Interviewer: The target is a pentapeptide repeat-containing protein from Salmonella enterica, possibly one domain of it: MCGADLCGANLCGADLRGANLCGANLCGANLCGANLCDTNLRGADLRGANLYGANLCGADLRDANLCDANLCGANLCDANLCDTNLRGADLRGADLCGANLCGADLYGADLPDLTFVILGEKYFISIT
The starting design, a minibinder of 82 residues: GSEEEVINVEIEMPDIGKMSKEELAEVIMKAIEKILEERPDLKGDTIIVGPPTVKKDHIELKMYALNKEGEKTEILVRIVNN

Computed backbone of the complex, before any changes:
């Protein structure tokens, strides 16, 4: 599935644990409630994807583009989000325990309420 | 293995049950600043703090720190009123 074109695909509730989706085009895909635990999503295009309630525990999202993605309620525990584009992403209610956000871009993102993310000299917080 | 460290921080604050979210955010930021002054080893590429759990007489939150060597530190922070 590396490099797959899944633009706009309906993958709601799909079991994709451990899948290799490196570089996949998932722009606008519906991944609501999908199980993406330990998935390789390096460099994947997830712009505007619906990841509401998805399980991304331990997923490798390095260099992925999650601009404007819906990650509300997603489990991102231990996910590698290094160098991800999270601009405008909705992370309300997401679990970021143990996540690596080194180099991530969170401009305009909605973080879980009263969660501080500190990346070097920058910090991010959402109050809703 | 992993171990959970506990840090207690004293911050002057309004009554816990009466704080606005903005006031609570200010208290948490002050607590983070105090912790990082005493623990500069936690400064690194990623620090994630919260969300808070408001208890009767203190605020609890988790701090996850990932340093430049890839070492993860998990801290339970308790914030108490001065």
């Amino acid at each position: 599935m590396c490099g797959a074109d899944l633009c706009g695909a309906n993958l709601c509730g799909a079991d994709l644990r451990g899948a290799n989706l490196c570089g996949a085009n998932l722009c606008g895909a519906n991944l609501c409630g999908a199980n993406l635990c330990d998935t390789n999503l390096r460099g994947a295009d997830l712009r505007g994807a619906n990841l509401y309630g998805a399980n991304l525990c331990g997923a490798d999202l390095r260099d992925a583009n999650l601009c404007d993605a819906n990650l509300c309620g997603a489990n991102l525990c231990d996910a590698n989000l290094c160098d991800t584009n999270l601009r405008g992403a909705d992370l309300r209610g997401a679990d970021l325990c143990g996540a690596n956000l080194c180099g991530a871009d969170l401009y305009g993102a909605d973080l879980p309420d009263l969660t501080f993310v500190i990346l070097g000299e920058k910090y991010f917080i959402s109050i809703t | 293995g992993s171990e959970e460290e506990v840090i207690n921080v004293e911050i002057e604050m309004p009554d816990i049950g009466k704080m606005s979210k903005e006031e609570l955010a200010e208290v948490i930021m002050k607590a983070i600043e105090k912790i990082l002054e005493e623990r500069p080893d936690l400064k690194g590429d990623t620090i994630i703090v919260g969300p808070p759990t408001v208890k009767k007489d203190h605020i609890e939150l988790k701090m996850y720190a990932l340093n430049k060597e890839g070492e993860k530190t998990e801290i339970l922070v308790r914030i108490v009123n001065n």
Where does the binder sit?

Designer: On the target's C-terminal end. The binder's helix 1 lies over target residues D113, L114, F116, I127 and T128, using K21, L24, A25, I28, M29 and I32. Binder strand 2 pairs with a target strand, I47 bonding backbone to backbone with I118 and V49 with F116. T46, I48, Y64 and L66 cover the target loop from L96 to C102, and K72 forms a salt bridge with target D78. Every structure and every binding effect we discuss is computed, not measured.

Interviewer: The first candidate carries K21I, A25Y and I28E. What do those positions do in the baseline?

Designer: All three are on helix 1. K21 pairs its charge with target D113 and also touches I127 and T128; A25 rests on I127, and I28 on F116. The candidate is predicted to bind much more weakly, so the baseline stays. The model finds no trustworthy placement for it, so there are no new contacts to read. One likely factor is that I21 cannot answer the negative charge of D113.

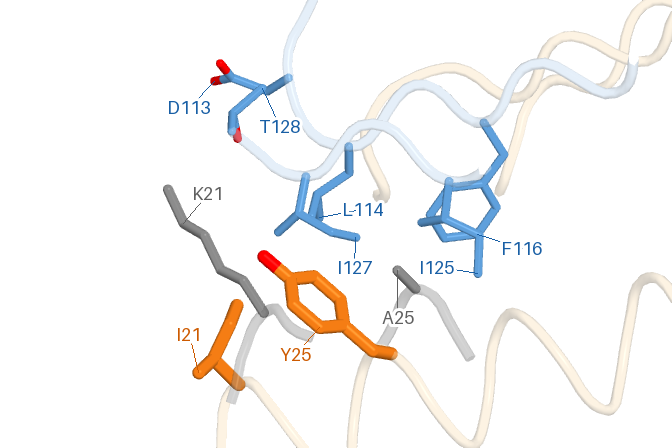
Close-up of K21I and A25Y near target residues D113, F116, I127 and T128, with the old side chains gray, the new ones orange and the target blue. Here and below, any dashes link polar atoms that lie close in one sampled model; the text follows the consensus of the predictions, so the two can differ.

Interviewer: Next, E22D, I28K and T46S.

Designer: E22 leans on target I127 and I28 on F116. T46, on strand 2, hydrogen-bonds through its side chain to the backbone of L101 and C102 and touches L119. Predicted affinity is far lower, and the baseline is kept. Again the computed complex is too uncertain to show contacts. I28K probably hurts by setting a charge where a greasy side chain met F116, though the three mutations are not separated.

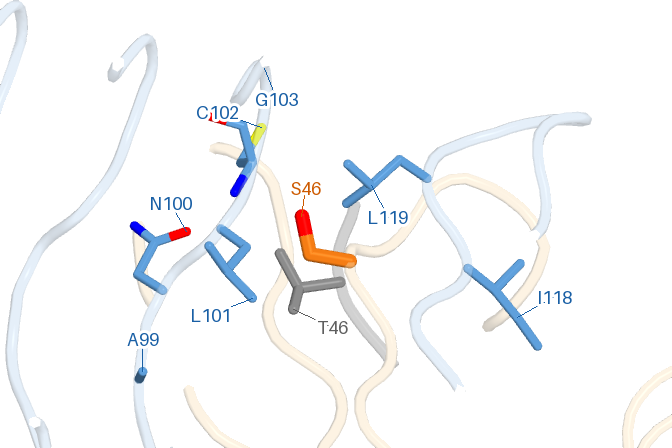
Close-up of T46S near target residues L101, C102 and L119.

Interviewer: Then I48F, P51L and K72S.

Designer: I48 covers target L96 and L101, P51 grazes D113 to T115, and K72 holds D78 by charge and the backbone of G98 by a hydrogen bond. This combination is computed to be strongly unfavorable and is dropped. Its pose is unreliable. Serine carries no charge, so losing the partner for D78 is a plausible part of the cost.

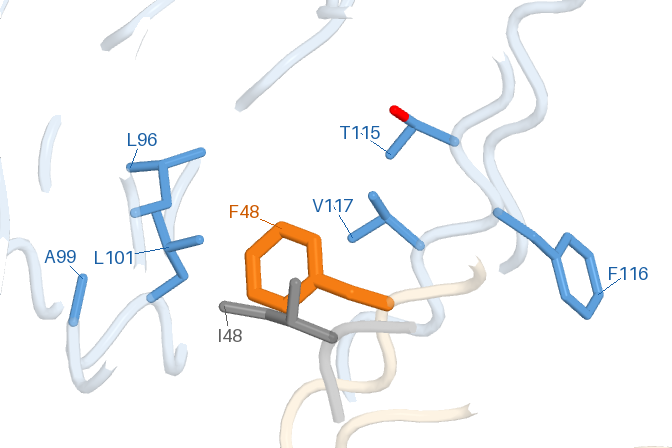
Close-up of I48F near target residues L96, L101 and F116.

Interviewer: What about I28V, I48L and P52R?

Designer: I28 sits against target F116, I48 against L96 and L101, and the loop residue P52 against L114. The candidate is a much poorer predicted binder, and the baseline does not change. With no dependable pose, the reason is open. Valine is smaller than isoleucine, so V28 may offer F116 too little surface.

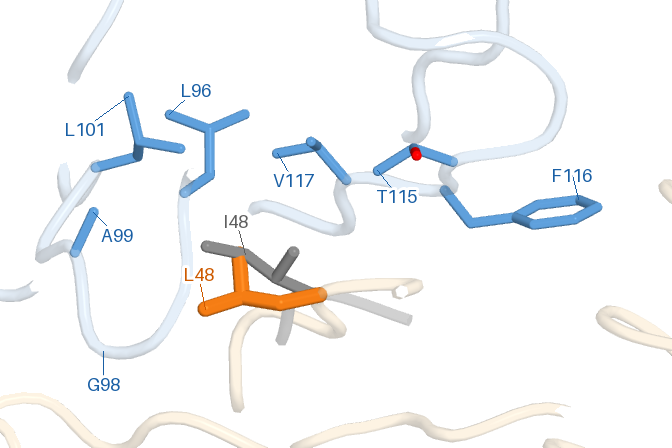
Close-up of I48L, laid onto the earlier design's pose, near target residues L96, L101 and F116.

Interviewer: L24F, A25T and V49A come next.

Designer: L24 touches target L114 and A25 touches I127, both from the helix. V49 makes its backbone pairing with F116. The prediction is again much weaker binding, so nothing carries over. No confident complex forms in the model. A25T puts a polar group beside greasy I127, which may contribute, but the other two mutations could matter as much.

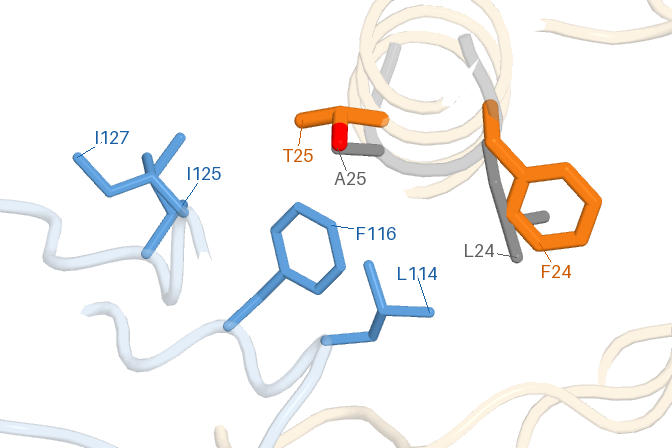
Close-up of L24F and A25T near target residues L114, F116 and I127.

Interviewer: Now D45W, I47Y and P52M.

Designer: D45 touches target C102 from a loop, I47 both pairs with and covers I118, and P52 meets L114. Predicted affinity falls a long way, and the baseline stands. The modelled position cannot be trusted. Tyrosine is much larger than isoleucine, and I47Y may crowd the strand beside I118.

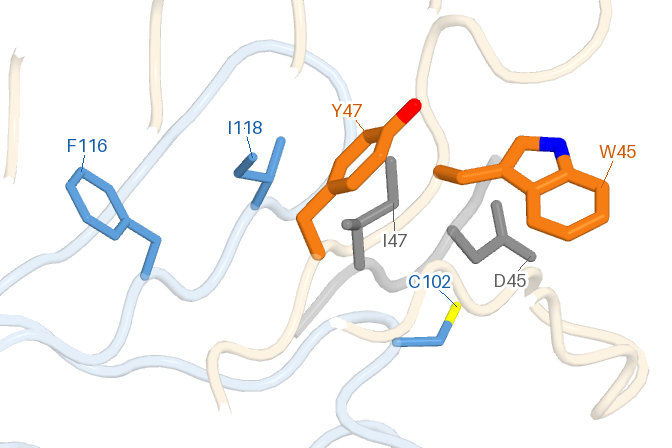
Close-up of D45W and I47Y, laid onto the earlier design's pose, near target residues C102, F116 and I118.

Interviewer: A25R, T46S and I48Q?

Designer: In the baseline, A25 lies on target I127, T46 bonds to the backbone of L101 and C102, and I48 covers L96 and L101. The candidate is computed to be highly unfavorable and is not kept. The model gives no clear docking. Two of these mutations put polar or charged groups against greasy residues, A25R at I127 and I48Q at L96 and L101, a likely penalty.

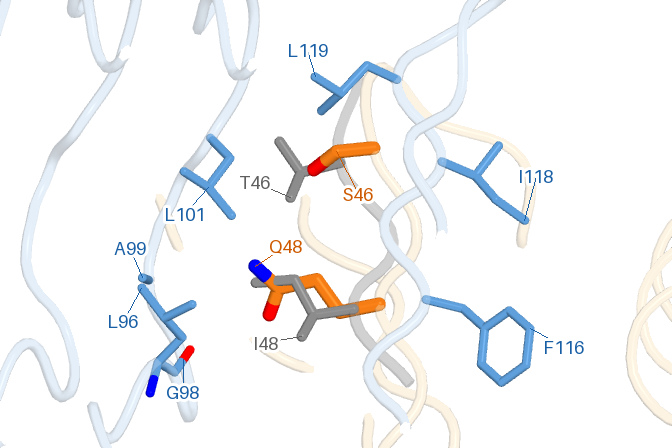
Close-up of T46S and I48Q near target residues L96, L101, I118 and L119.

Interviewer: Then E22I, with I28V and I48L once more.

Designer: E22 and I28 touch target I127 and F116 from the helix, and I48 covers L96 and L101. This too is predicted to bind far more weakly, leaving the baseline in place, and its pose is uncertain. I28V and I48L have now failed together with two different partners, so the pair is suspect, though neither is isolated. Any greasy gain from I22 near I127 does not rescue the candidate.

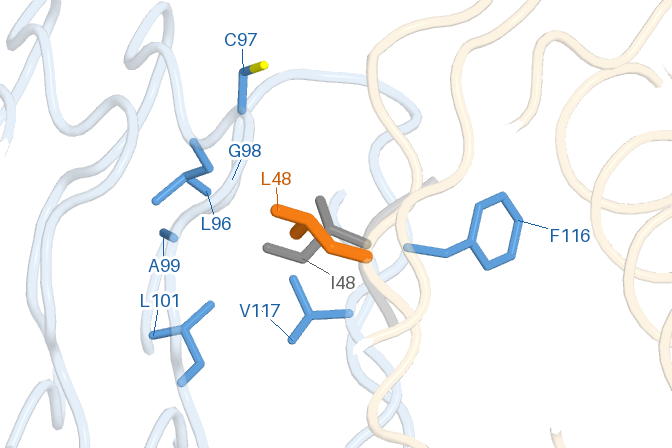
Close-up of I48L, laid onto the earlier design's pose, near target residues L96, L101 and F116.

Interviewer: The next candidate has N8L, L66F and N82Q.

Designer: N8, on strand 1, and N82, at the chain's end, have no steady contact with the target. L66, on strand 3, touches N100. The candidate is a better predicted binder, so all three mutations enter the baseline. F66 now spreads over G98, A99 and N100, while residues 8 and 82 still touch nothing. A broad, flat aromatic ring plausibly suits this loop better than leucine does. Some contacts elsewhere fade, including D45 with C102 and I32 with I118.

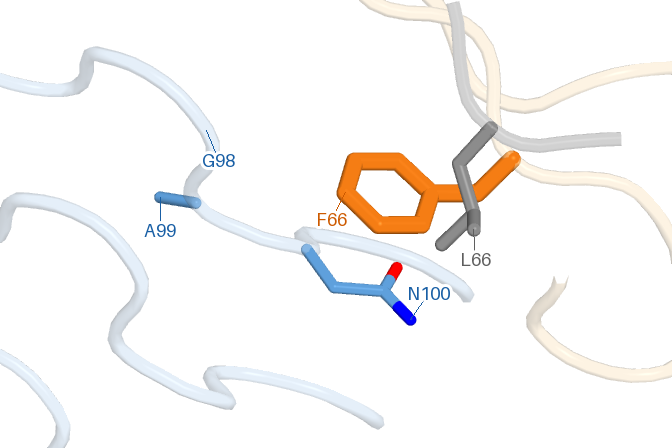
Close-up of L66F near target residues G98, A99 and N100.

Interviewer: On that new baseline, E22P, F66Y and K72N.

Designer: E22 now only grazes target I127, F66 covers G98 to N100, and K72 keeps its salt bridge with D78. The result is a far lower predicted affinity, and the baseline holds. Here the pose is readable: Y66 keeps the ring's contacts and adds a side-chain hydrogen bond to the backbone of G98 and A99, while P22 and N72 have no lasting contact. The lost charge pair with D78 is a likely contributor, and so is proline, which fits poorly inside a helix.

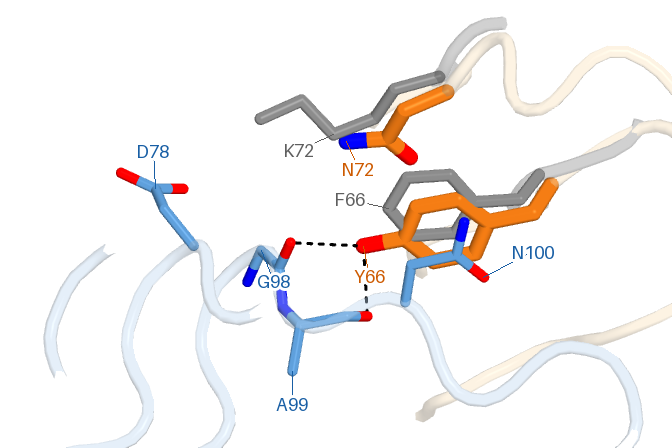
Close-up of F66Y and K72N near target residues D78, G98, A99 and N100.

Interviewer: L36W, Y64L and F66Y?

Designer: L36, on helix 1, has no steady target contact. Y64 touches C97 and G98, beside F66 on G98 to N100. The candidate is predicted to bind much more weakly and is set aside. The complex is not resolved with confidence. Y64L removes an aromatic ring from the loop, which may be part of the reason.

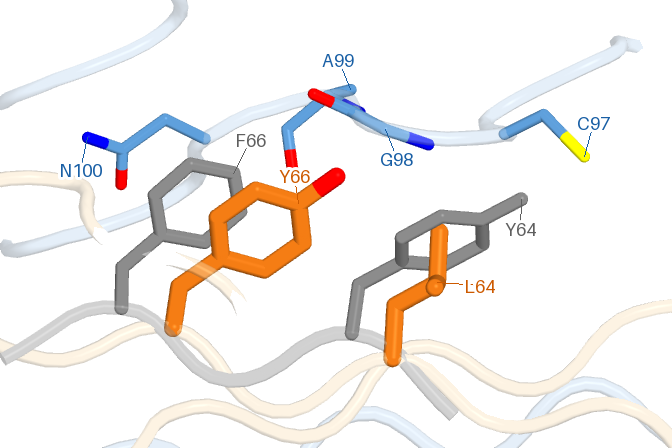
Close-up of Y64L and F66Y, laid onto the earlier design's pose, near target residues C97, G98, A99 and N100.

Interviewer: Next, K21Y, I28K and Y64N.

Designer: K21 pairs with target D113 and touches I127 and T128, I28 meets F116, and Y64 meets C97 and G98. Computed binding is drastically poorer, and the baseline remains. No new contacts can be read. Charge offers a simple partial explanation: Y21 gives up the positive partner for D113, while K28 brings a positive charge to greasy F116.

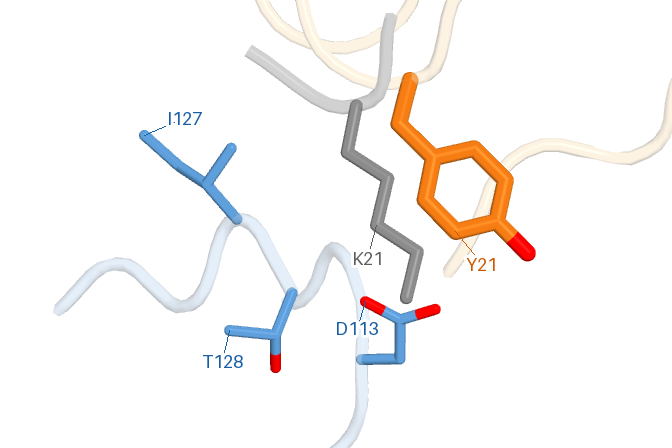
Close-up of K21Y near target residues D113, I127 and T128.

Interviewer: And L36F, T46H and F66G?

Designer: L36 is away from the target, T46 touches L101, C102 and L119, and F66 covers G98 to N100. The candidate is a far poorer predicted binder, so none of it is kept. Yet several contacts appear: F36 reaches I118, and H46 hydrogen-bonds to N100 and to the backbone of A99. G66 touches nothing. Glycine has no side chain to replace the ring, and the new contacts apparently do not make up for that.

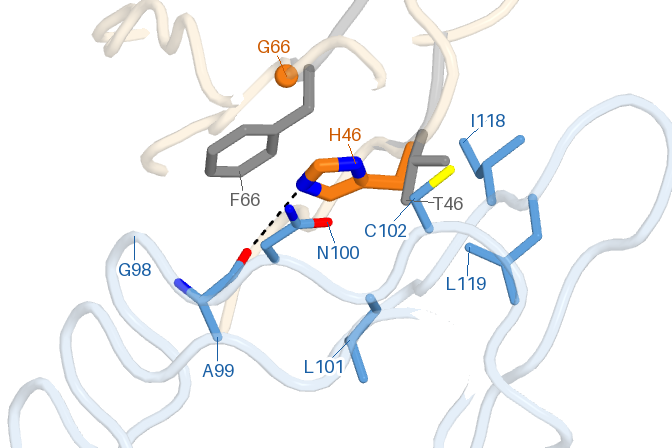
Close-up of T46H and F66G near target residues G98, A99, N100, L101 and C102.

Interviewer: Then K21F, I47L and F66D.

Designer: K21 holds target D113, I47 pairs with and covers I118, and F66 lies over G98, A99 and N100. The prediction drops sharply, and the baseline is unchanged. The model does not commit to a pose. F21 has no charge for D113, and D66 swaps a ring for a small charged group; either could weaken the fit.

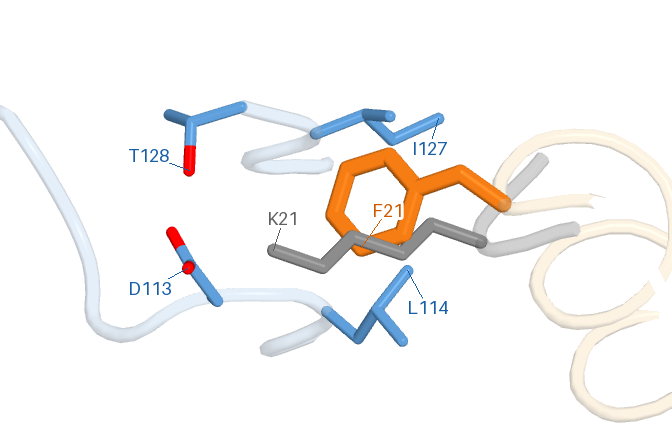
Close-up of K21F near target residues D113, L114, I127 and T128.

Interviewer: S20T, I48V and G50P?

Designer: S20, in the loop before the helix, has no steady contact. I48 touches target A99 and L101 in the current baseline, and G50 just grazes L114 and T115. This candidate is computed to be favorable, and its three mutations join the baseline. V48 keeps L101 but loses A99, P50 gains C97, and V49 now covers F116 as well as pairing with it. Proline is more rigid than glycine, which may help hold this stretch in place, but the credit cannot be divided.

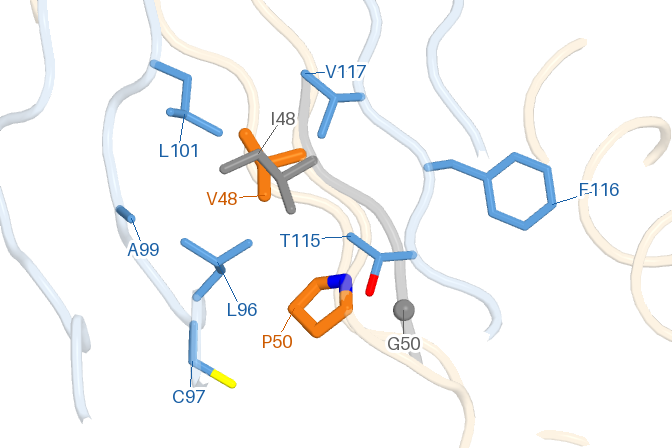
Close-up of I48V and G50P near target residues C97, A99, L101 and F116.

Interviewer: With those in place, G17F, R39L and T53I.

Designer: All three are loop positions without steady target contact. The candidate is predicted to bind more weakly, a plain loss rather than a collapse, so the baseline stays. The new residues do not touch the target either, and the contacts leave the drop unexplained.

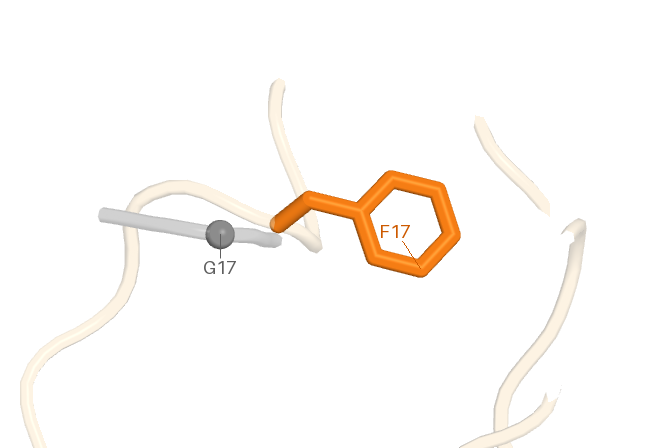
Close-up of G17F, with no target residue near enough to be drawn.

Interviewer: S2N, D45Q and Y64F?

Designer: S2 is off the interface, D45 grazes target I118, and Y64 covers C97 and G98. Predicted affinity is about the same, so these mutations are not carried forward. F64 keeps both of the tyrosine's contacts, and Q45 still only grazes the target. The ring of residue 64 seems to matter more than its hydroxyl, if the other two mutations are neutral.

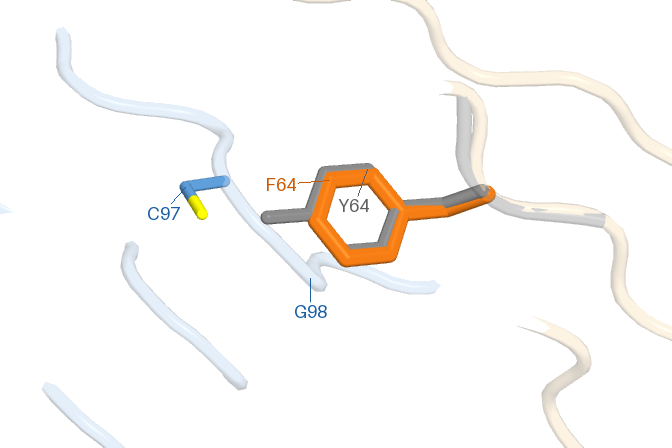
Close-up of Y64F near target residues C97 and G98.

Interviewer: And D45S, I47Y and V49A?

Designer: D45 grazes target I118, while I47 and V49 pair with I118 and F116 and cover them with their side chains. The candidate is predicted to bind far more weakly, and the baseline is retained. Its placement is unreliable. Alanine leaves less greasy surface for F116 than valine does, and Y47 may be too bulky, as before.

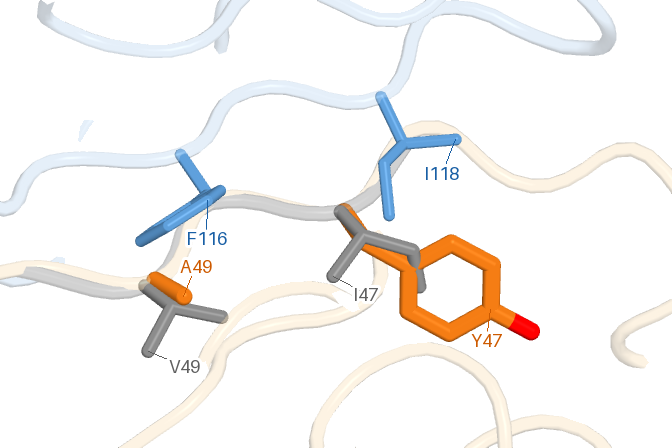
Close-up of I47Y and V49A near target residues F116 and I118.

Interviewer: So which design is best overall?

Designer: The baseline that carries N8L, S20T, I48V, G50P, L66F and N82Q. It is predicted to bind far more tightly than the starting design, with a confident modelled interface. Its sequence: GSEEEVILVEIEMPDIGKMTKEELAEVIMKAIEKILEERPDLKGDTIVVPPPTVKKDHIELKMYAFNKEGEKTEILVRIVNQ

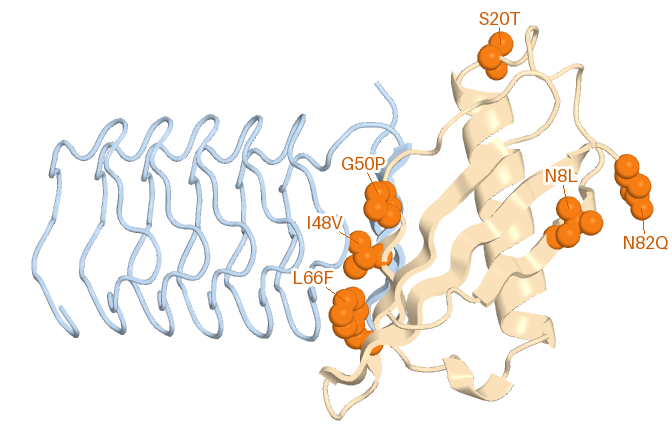
The whole final complex, with the target pale blue, the binder pale orange and the side chains that differ from the start shown as orange spheres.

Interviewer: What does this target want from a binder?

Designer: The predictions favor positive charge at two places: K21 facing target D113, and K72 facing D78. Every candidate that lost either lysine fared far worse, though always alongside other mutations.

Between them, the helix favors greasy side chains. I28 suits F116, and charged or smaller replacements came only in failing candidates. A25 is best left small beside I127, since tyrosine, threonine and arginine all appeared in poor company.

On strand 2, keep I47 and V49 against I118 and F116, and keep T46 near L101 and C102. Position 48 accepts valine in a favorable combination, whereas phenylalanine, leucine and glutamine appeared only in failures. Proline at 50 belongs to that same favorable set.

Over the target loop from C97 to N100, use aromatic rings. Phenylalanine at 66 came with a gain, while glycine and aspartate there came with large losses. Tyrosine at 66 also sat in failing candidates despite good contacts, so its own effect is unknown. At 64, tyrosine and phenylalanine look interchangeable.

Avoid charge against F116 or I127, avoid bulk at 47, and do not assume that positions away from the interface are free to change. Because mutations were always tested in threes, these are leanings, not proofs, and whether any of these designs really binds is unknown.